A tryptophan sits on a strand near the start of our target, a bacterial DUF4143 domain-containing protein, offering its broad ring to both a helix and a strand of a 76-residue minibinder.

Target sequence: MVPLWFWRTVQGTEVDLLVEHGGRLIAIETKFTENPDHSALKGIKALKRFYGEALFEKGYIACRTQSPFPLDKDVEALPVSHIDQYLE

Starting binder: QNISLEELLLRVGKKHGIFVVRIGEMTSSERREVSSILKDKIREFEEGRKKVKDPEPVDEIIALLRAVLRYVEAAQ

A model of the two together, with the target as the first chain:
């Protein structure tokens, strides 16, 4: 089983799922929107602030988009069905 | 320094008051809290599902959240 974590600050900023991968972190968020904007990065930005960017590998925003698109240099918005091919 | 990623997650979390738990190694109280958060989120997506033309992307998200919830509720 892949090591999985739930992560949430006292202010309620959360990352739905953290996956340990190769000594670094993969973040998975779920959002209802079809087209997340940069506000969707709030949880991942908080994670990087606490743990540092060196420990962060990749972020996935699972949403209602039709196909994957980059939201930041290390964060992709995508349908859930596309996430499995990125986790090894 | 040879701190595991797990130790780092927990130490930083404790230092800053962050709720950080490993699924599968939760106390009963932690399991209940995480389960409640997941159930609330699933409910929000299920309500939103009623308002969309194409529910398939929402159903995929709900399925992911339910799979995580099953892990949380099955954890020992």
């Amino acid at each position: 089983m892949v090591p999985l974590w739930f992560w949430r600050t006292v202010q309620g900023t959360e990352v739905d799922l953290l996956v340990e991968h190769g000594g670094r972190l993969i973040a998975i968020e779920t959002k209802f929107t079809e087209n997340p904007d940069h506000s969707a990065l709030k949880g991942i930005k908080a994670l990087k602030r606490f743990y540092g960017e060196a420990l962060f590998e990749k972020g996935y925003i699972a949403c209602r988009t039709q196909s994957p698109f980059p939201l930041d240099k290390d964060v992709e918005a995508l349908p859930v069905s596309h996430i499995d091919q990125y986790l090894e | 320094q040879n701190i595991s990623l797990e130790e780092l997650l927990l130490r930083v979390g404790k230092k800053h008051g962050i709720f950080v738990v490993r699924i599968g190694e939760m106390t009963s109280s932690e399991r209940r809290e995480v389960s409640s958060i997941l159930k609330d989120k699933i409910r929000e997506f299920e309500e939103g599902r009623k308002k969309v033309k194409d529910p398939e992307p929402v159903d995929e998200i709900i399925a992911l959240l339910r799979a995580v919830l099953r892990y949380v509720e099955a954890a020992q």

All structures here are computed rather than measured, and each shift in binding reflects how a prediction model judges that mutant's interface. Every mutant is built on the best design so far, the parent sequence, and its changes carry forward only if it improves on that parent.

## F19E + I37Y

Problem: The binder's Phe19 lies against target Phe6 and Arg8, and its Ile37 also meets Phe6. Should F19E + I37Y raise or lower binding?

Solution: Lower it, most likely. Glu19 gains a salt bridge to target Arg8 but leaves Phe6, while Tyr37 hydrogen-bonds to Asp16. These polar gains may not repay the contacts lost elsewhere.

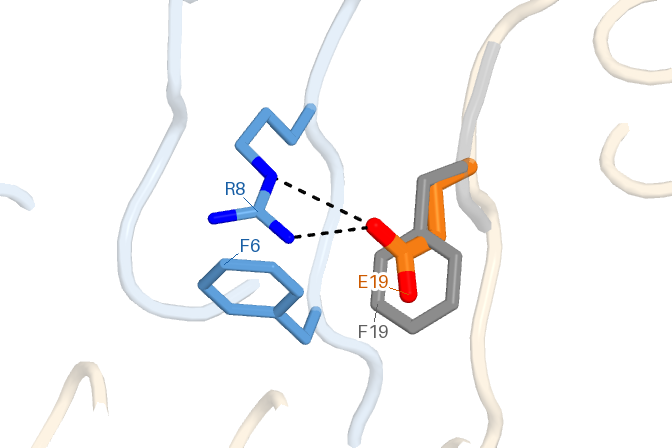
F19E beside target Phe6 and Arg8, with the old side chain gray, the new one orange and the target blue. In every panel, a dashed line is a polar contact in that particular model; the text counts only contacts that most of the models share.

## L10F + E60V

Problem: Binder Leu10 rests on target Trp5, and binder Glu60 on Val80. Is the design improved by L10F + E60V?

Solution: It appears not; predicted binding worsens. Both new side chains keep their partners, so the contacts offer little explanation.

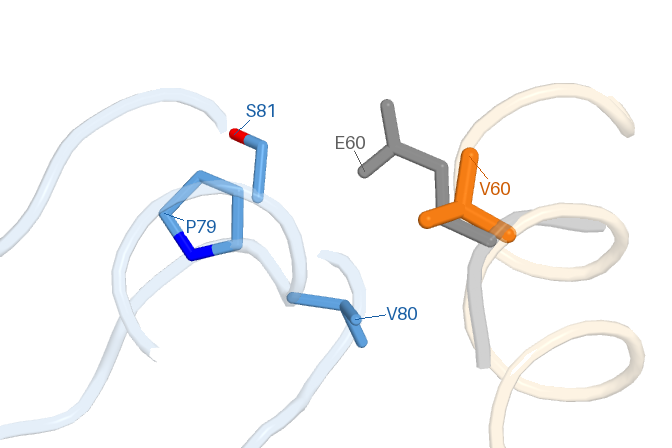
E60V near target Pro79, Val80 and Ser81.

## L9D + V21I

Problem: Binder Leu9 nestles among target Trp5, Leu25 and Tyr51, while binder Val21 pairs backbones with Phe6. Following L9D + V21I, how does binding compare?

Solution: It is predicted to be worse. Ile21 preserves the pairing, but Asp9 makes only a hydrogen bond to target Trp5. A carboxylate probably suits this hydrophobic patch poorly.

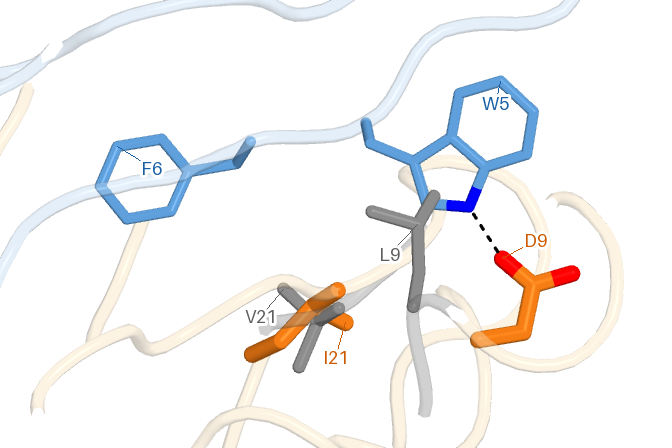
L9D + V21I near target Trp5 and Phe6, with the old binder overlaid on the new pose.

## E6S + R49Q

Problem: Binder Glu6 touches target Trp5, and binder Arg49 grazes Phe32. What is the net effect of E6S + R49Q?

Solution: Essentially none is predicted, so the parent sequence stays. Ser6 still meets target Trp5 and adds a hydrogen bond to Glu20, while Gln49 remains peripheral.

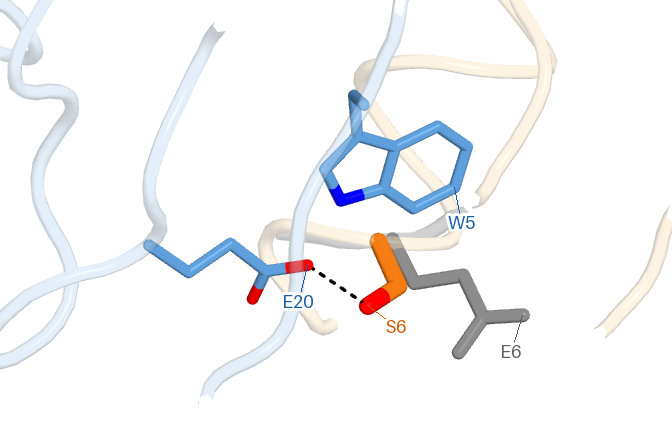
E6S beside target Trp5 and Glu20.

## L10E + H16W

Problem: In the binder's first helix, Leu10 contacts target Trp5 and His16 contacts target Phe50. How does L10E + H16W rate for binding?

Solution: Harmful, most likely. Trp16 stays on target Phe50, but Glu10 finds no lasting partner. Losing that nonpolar cover for Trp5 may contribute.

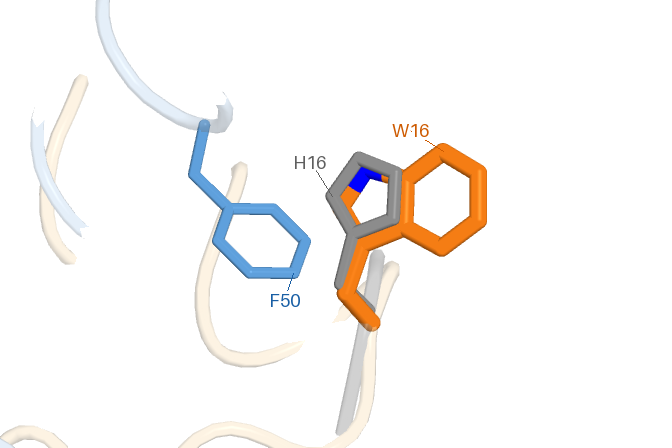
H16W beside target Phe50.

## I18H + I37F

Problem: Ile18, in a binder loop, touches target Trp7, Thr9 and Phe50; Ile37, in the second helix, touches target Phe6. Is I18H + I37F worth keeping?

Solution: Yes, predicted binding improves, and this becomes the parent sequence. His18 retains its neighbours and hydrogen-bonds to target Trp7, while Phe37 lies against Glu14 and Asp16. Binder Glu33 also gains a salt bridge to target Arg8. Histidine may help by adding a polar bond without sacrificing packing.

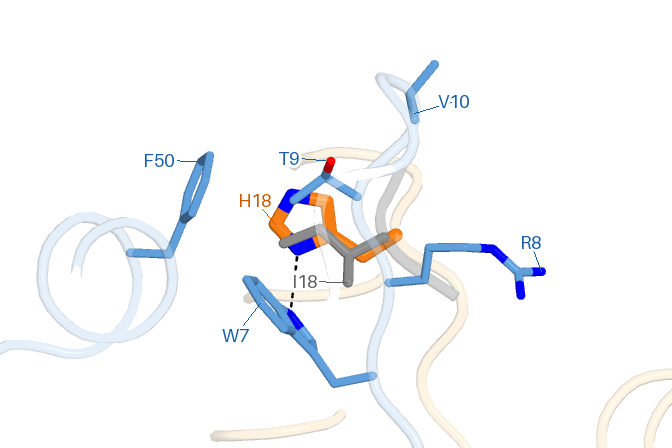
I18H among target Trp7, Thr9 and Phe50.

## L8M + L10N + V21I

Problem: Binder Leu8, Leu10 and Val21 meet target Leu55, Trp5 and Phe6, respectively. Would L8M + L10N + V21I raise or lower binding?

Solution: Lower it sharply, the model predicts. Ile21 holds its contacts, but Met8 only brushes the target and Asn10 disengages. Binder Val20 also leaves target Trp5, suggesting a cumulative loss of hydrophobic packing.

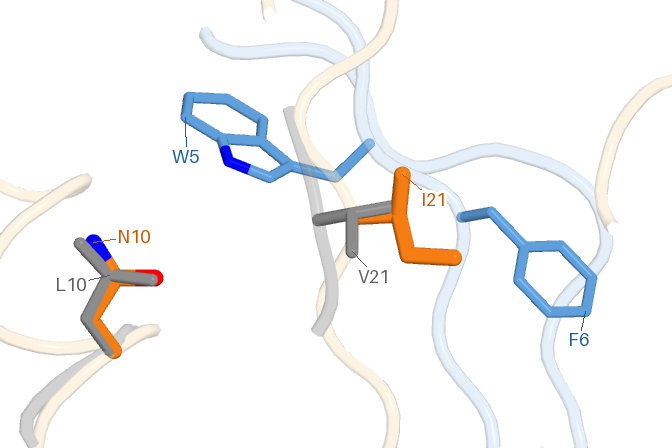
V21I and L10N near target Trp5 and Phe6.

## L8R + P57D

Problem: Binder Leu8 touches target Leu55, and Pro57, in the binder's third helix, touches target Arg64. Does L8R + P57D improve the design?

Solution: It appears so; predicted binding rises, and both changes carry forward. The binder's new Arg8 still reaches Leu55, while Asp57 adds a salt bridge to target Arg64. That charge pairing is a plausible contributor, as is a new hydrogen bond from binder His18 to target Tyr51.

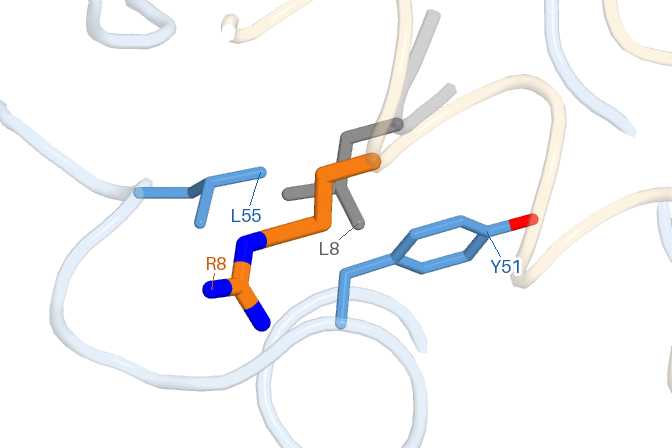
L8R beside target Tyr51 and Leu55.

## R22E + F45Q

Problem: Binder Arg22 lies on target Trp5 and forms a salt bridge with Glu20; binder Phe45 covers target Thr30, Lys31 and Phe32. How does R22E + F45Q compare with the parent sequence?

Solution: It is predicted to bind far worse. Glu22 keeps Trp5 but loses the bridge, and Gln45 hardly reaches its patch. Repulsion from target Glu20 and the missing aromatic ring could both matter.

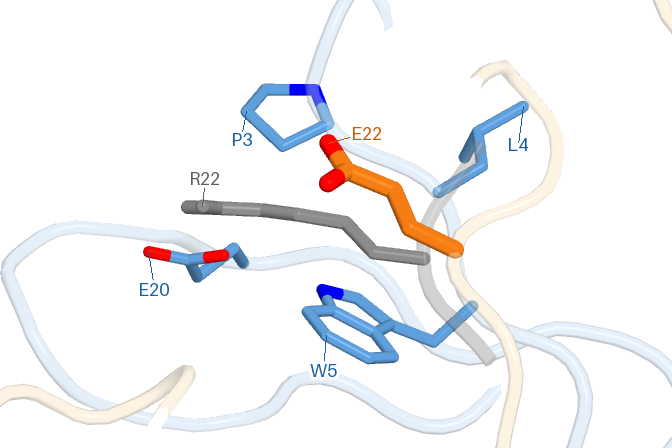
R22E near target Trp5 and Glu20.

## L10W + H18W + E33Y

Problem: Binder Leu10 touches target Trp5, His18 hydrogen-bonds to target Trp7 and Tyr51, and Glu33 pairs with target Arg8. What is the net effect of L10W + H18W + E33Y?

Solution: A large predicted loss in binding. Trp10 stays on Trp5, Trp18 spreads further but lacks histidine's hydrogen bonds, and Tyr33 gives up the salt bridge. Extra bulk seems a poor substitute for those polar links.

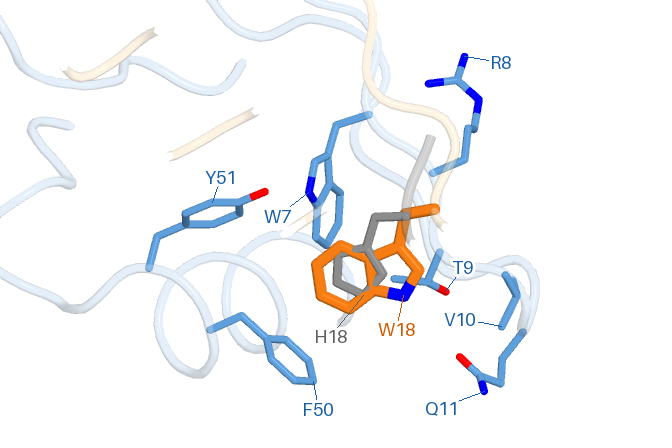
H18W among target Trp7 through Gln11, Phe50 and Tyr51.

## E6Q + F19E + F45M

Problem: Binder Glu6 meets target Trp5, Phe19 meets target Arg8, and Phe45 spans target Thr30 through Phe32. How does E6Q + F19E + F45M rate?

Solution: Very harmful to predicted binding. All three positions keep their partners, and Glu19 adds a salt bridge to target Arg8. Binder His18 loses target Tyr51, but the contacts do not fully explain so large a drop.

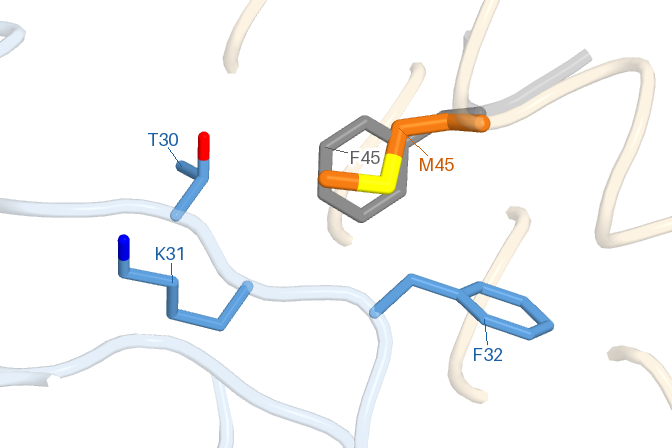
F45M beside target Thr30, Lys31 and Phe32.

## V20I + V68G + Y71R

Problem: On the binder's strand, Val20 touches target Trp5. In its third helix, Val68 touches target Phe6 and Leu17, while Tyr71 meets target Val2 and hydrogen-bonds to the Leu87 backbone. Is V20I + V68G + Y71R worth adopting?

Solution: Yes, modelled binding improves, giving a new parent sequence. Ile20 reaches target Trp5, Trp7 and Tyr51. Arg71 lies against target Met1, Leu4 and Leu87 and hydrogen-bonds to the Val2 and Leu87 backbones, linking both ends of the chain. These gains probably outweigh the packing that Gly68 gives up.

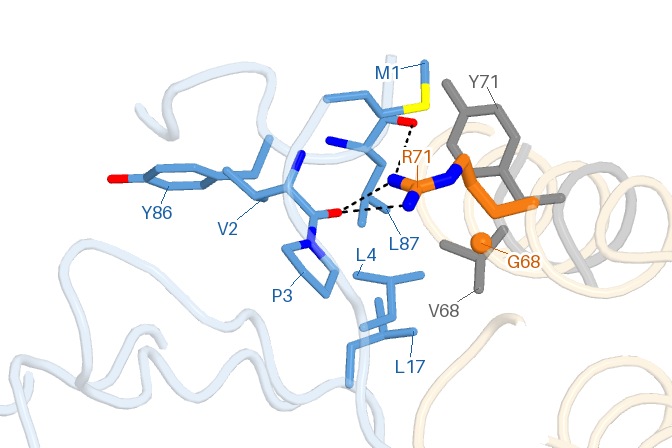
Y71R and V68G near target Val2, Leu4, Leu17 and Leu87.

## E6K + R22M

Problem: Binder Glu6 and Arg22 both touch target Trp5, and Arg22 also meets Pro3 and pairs with Glu20. Should E6K + R22M raise or lower binding?

Solution: Lower it, most likely. Both positions keep their packing, but neutral Met22 cannot form a salt bridge with target Glu20, again suggesting that positive charge matters here.

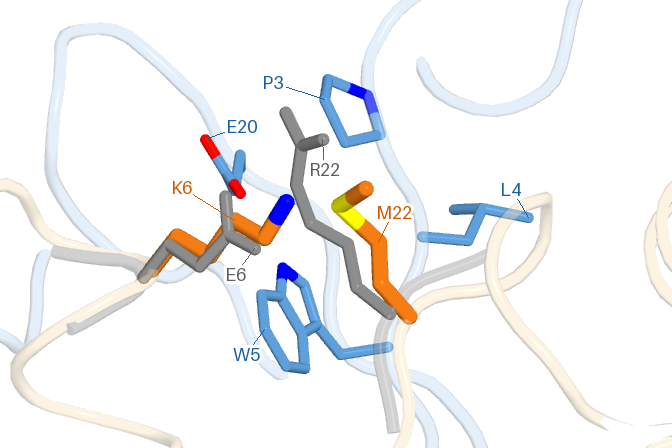
R22M and E6K near target Pro3, Trp5 and Glu20.

## V21W + A67V

Problem: Binder Val21 both pairs backbones with target Phe6 and rests against it, while binder Ala67 touches Leu87. Is V21W + A67V an improvement?

Solution: Apparently not; computed binding worsens. Trp21 keeps the backbone bond but loses the packing, and Val67 has no consistent partner. Larger side chains may fit these spots poorly.

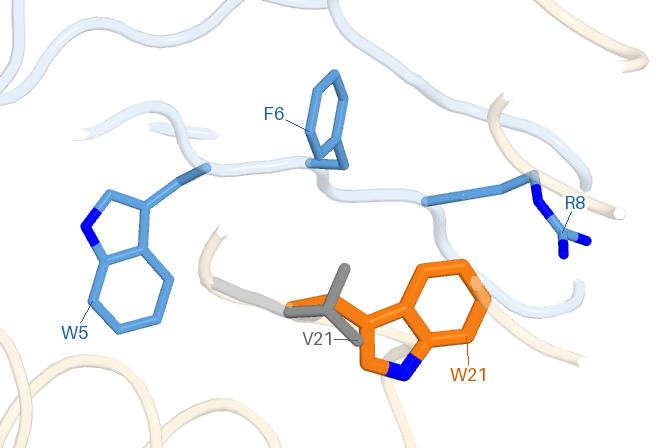
V21W beside target Trp5, Phe6 and Arg8.

## L9M + H18Y + L64M

Problem: Binder Leu9 sits among target Trp5, Leu25 and Tyr51, His18 bonds to target Trp7 and Tyr51, and Leu64 touches target Val80 and Leu87. How does binding compare after L9M + H18Y + L64M?

Solution: It is predicted to be far worse. Both methionines keep their contacts and even add some, but Tyr18 lacks histidine's hydrogen bonds. That echoes the tryptophan mutant, making position 18 the leading suspect.

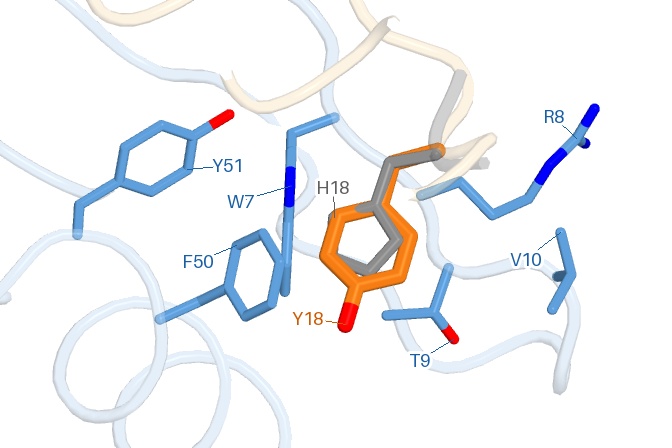
H18Y among target Trp7, Thr9, Phe50 and Tyr51.

## L10R + L38H + R71I

Problem: Binder Leu10 and Leu38 rest on target Trp5 and Phe6, respectively, while binder Arg71 links the target's ends. What is the net effect of L10R + L38H + R71I?

Solution: A large loss in predicted binding. Arg10 stays on Trp5, His38 trades Phe6 for a hydrogen bond to the target's Asp16 backbone, and Ile71 keeps only Met1 and Leu4. Isoleucine's side chain cannot donate arginine's hydrogen bonds, which probably contributes.

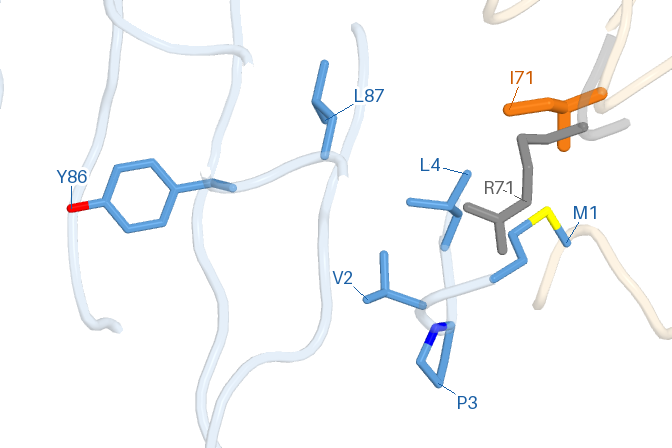
R71I near target Met1, Val2, Leu4 and Leu87.

## What this target wants

The best design combines I18H + I37F, L8R + P57D and V20I + V68G + Y71R. It has a confidently modelled interface and is predicted to bind far better than the start.

Final binder: QNISLEERLLRVGKKHGHFIVRIGEMTSSERREVSSFLKDKIREFEEGRKKVKDPEDVDEIIALLRAGLRRVEAAQ

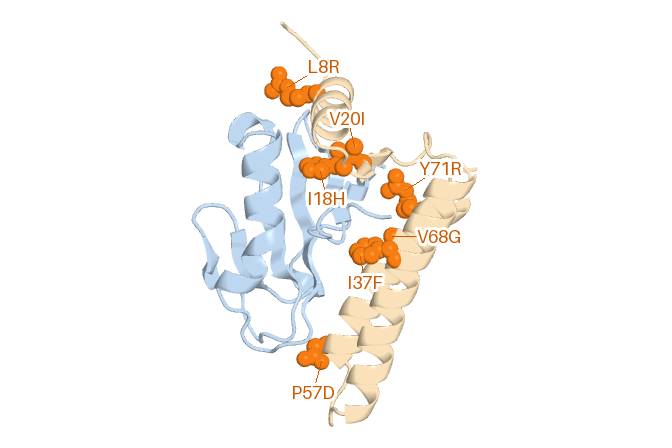
The final complex, with the target pale blue, the binder pale orange and changed side chains as orange spheres.

Every mutant combines changes, so lessons about single positions are inferences. The predictions favor a binder whose backbone at positions 19, 21 and 23 pairs with target Arg8, Phe6 and Leu4. Around that strand, they favor hydrophobic side chains: binder Leu9, Leu10 and Ile20 surrounding target Trp5, compact Val21 on target Phe6, and Phe45 over target Thr30 through Phe32.

They also favor well-placed polar groups on the binder: histidine at 18 for target Trp7 and Tyr51, a positive charge at 22 for Glu20, acids at 33 and 57 for Arg8 and Arg64, and arginine at 71 for the backbone at the target's ends. They argue against acids at binder positions 9, 19 and 22, bulkier rings at 18 or 21, and short polar replacements for Leu10 or Phe45.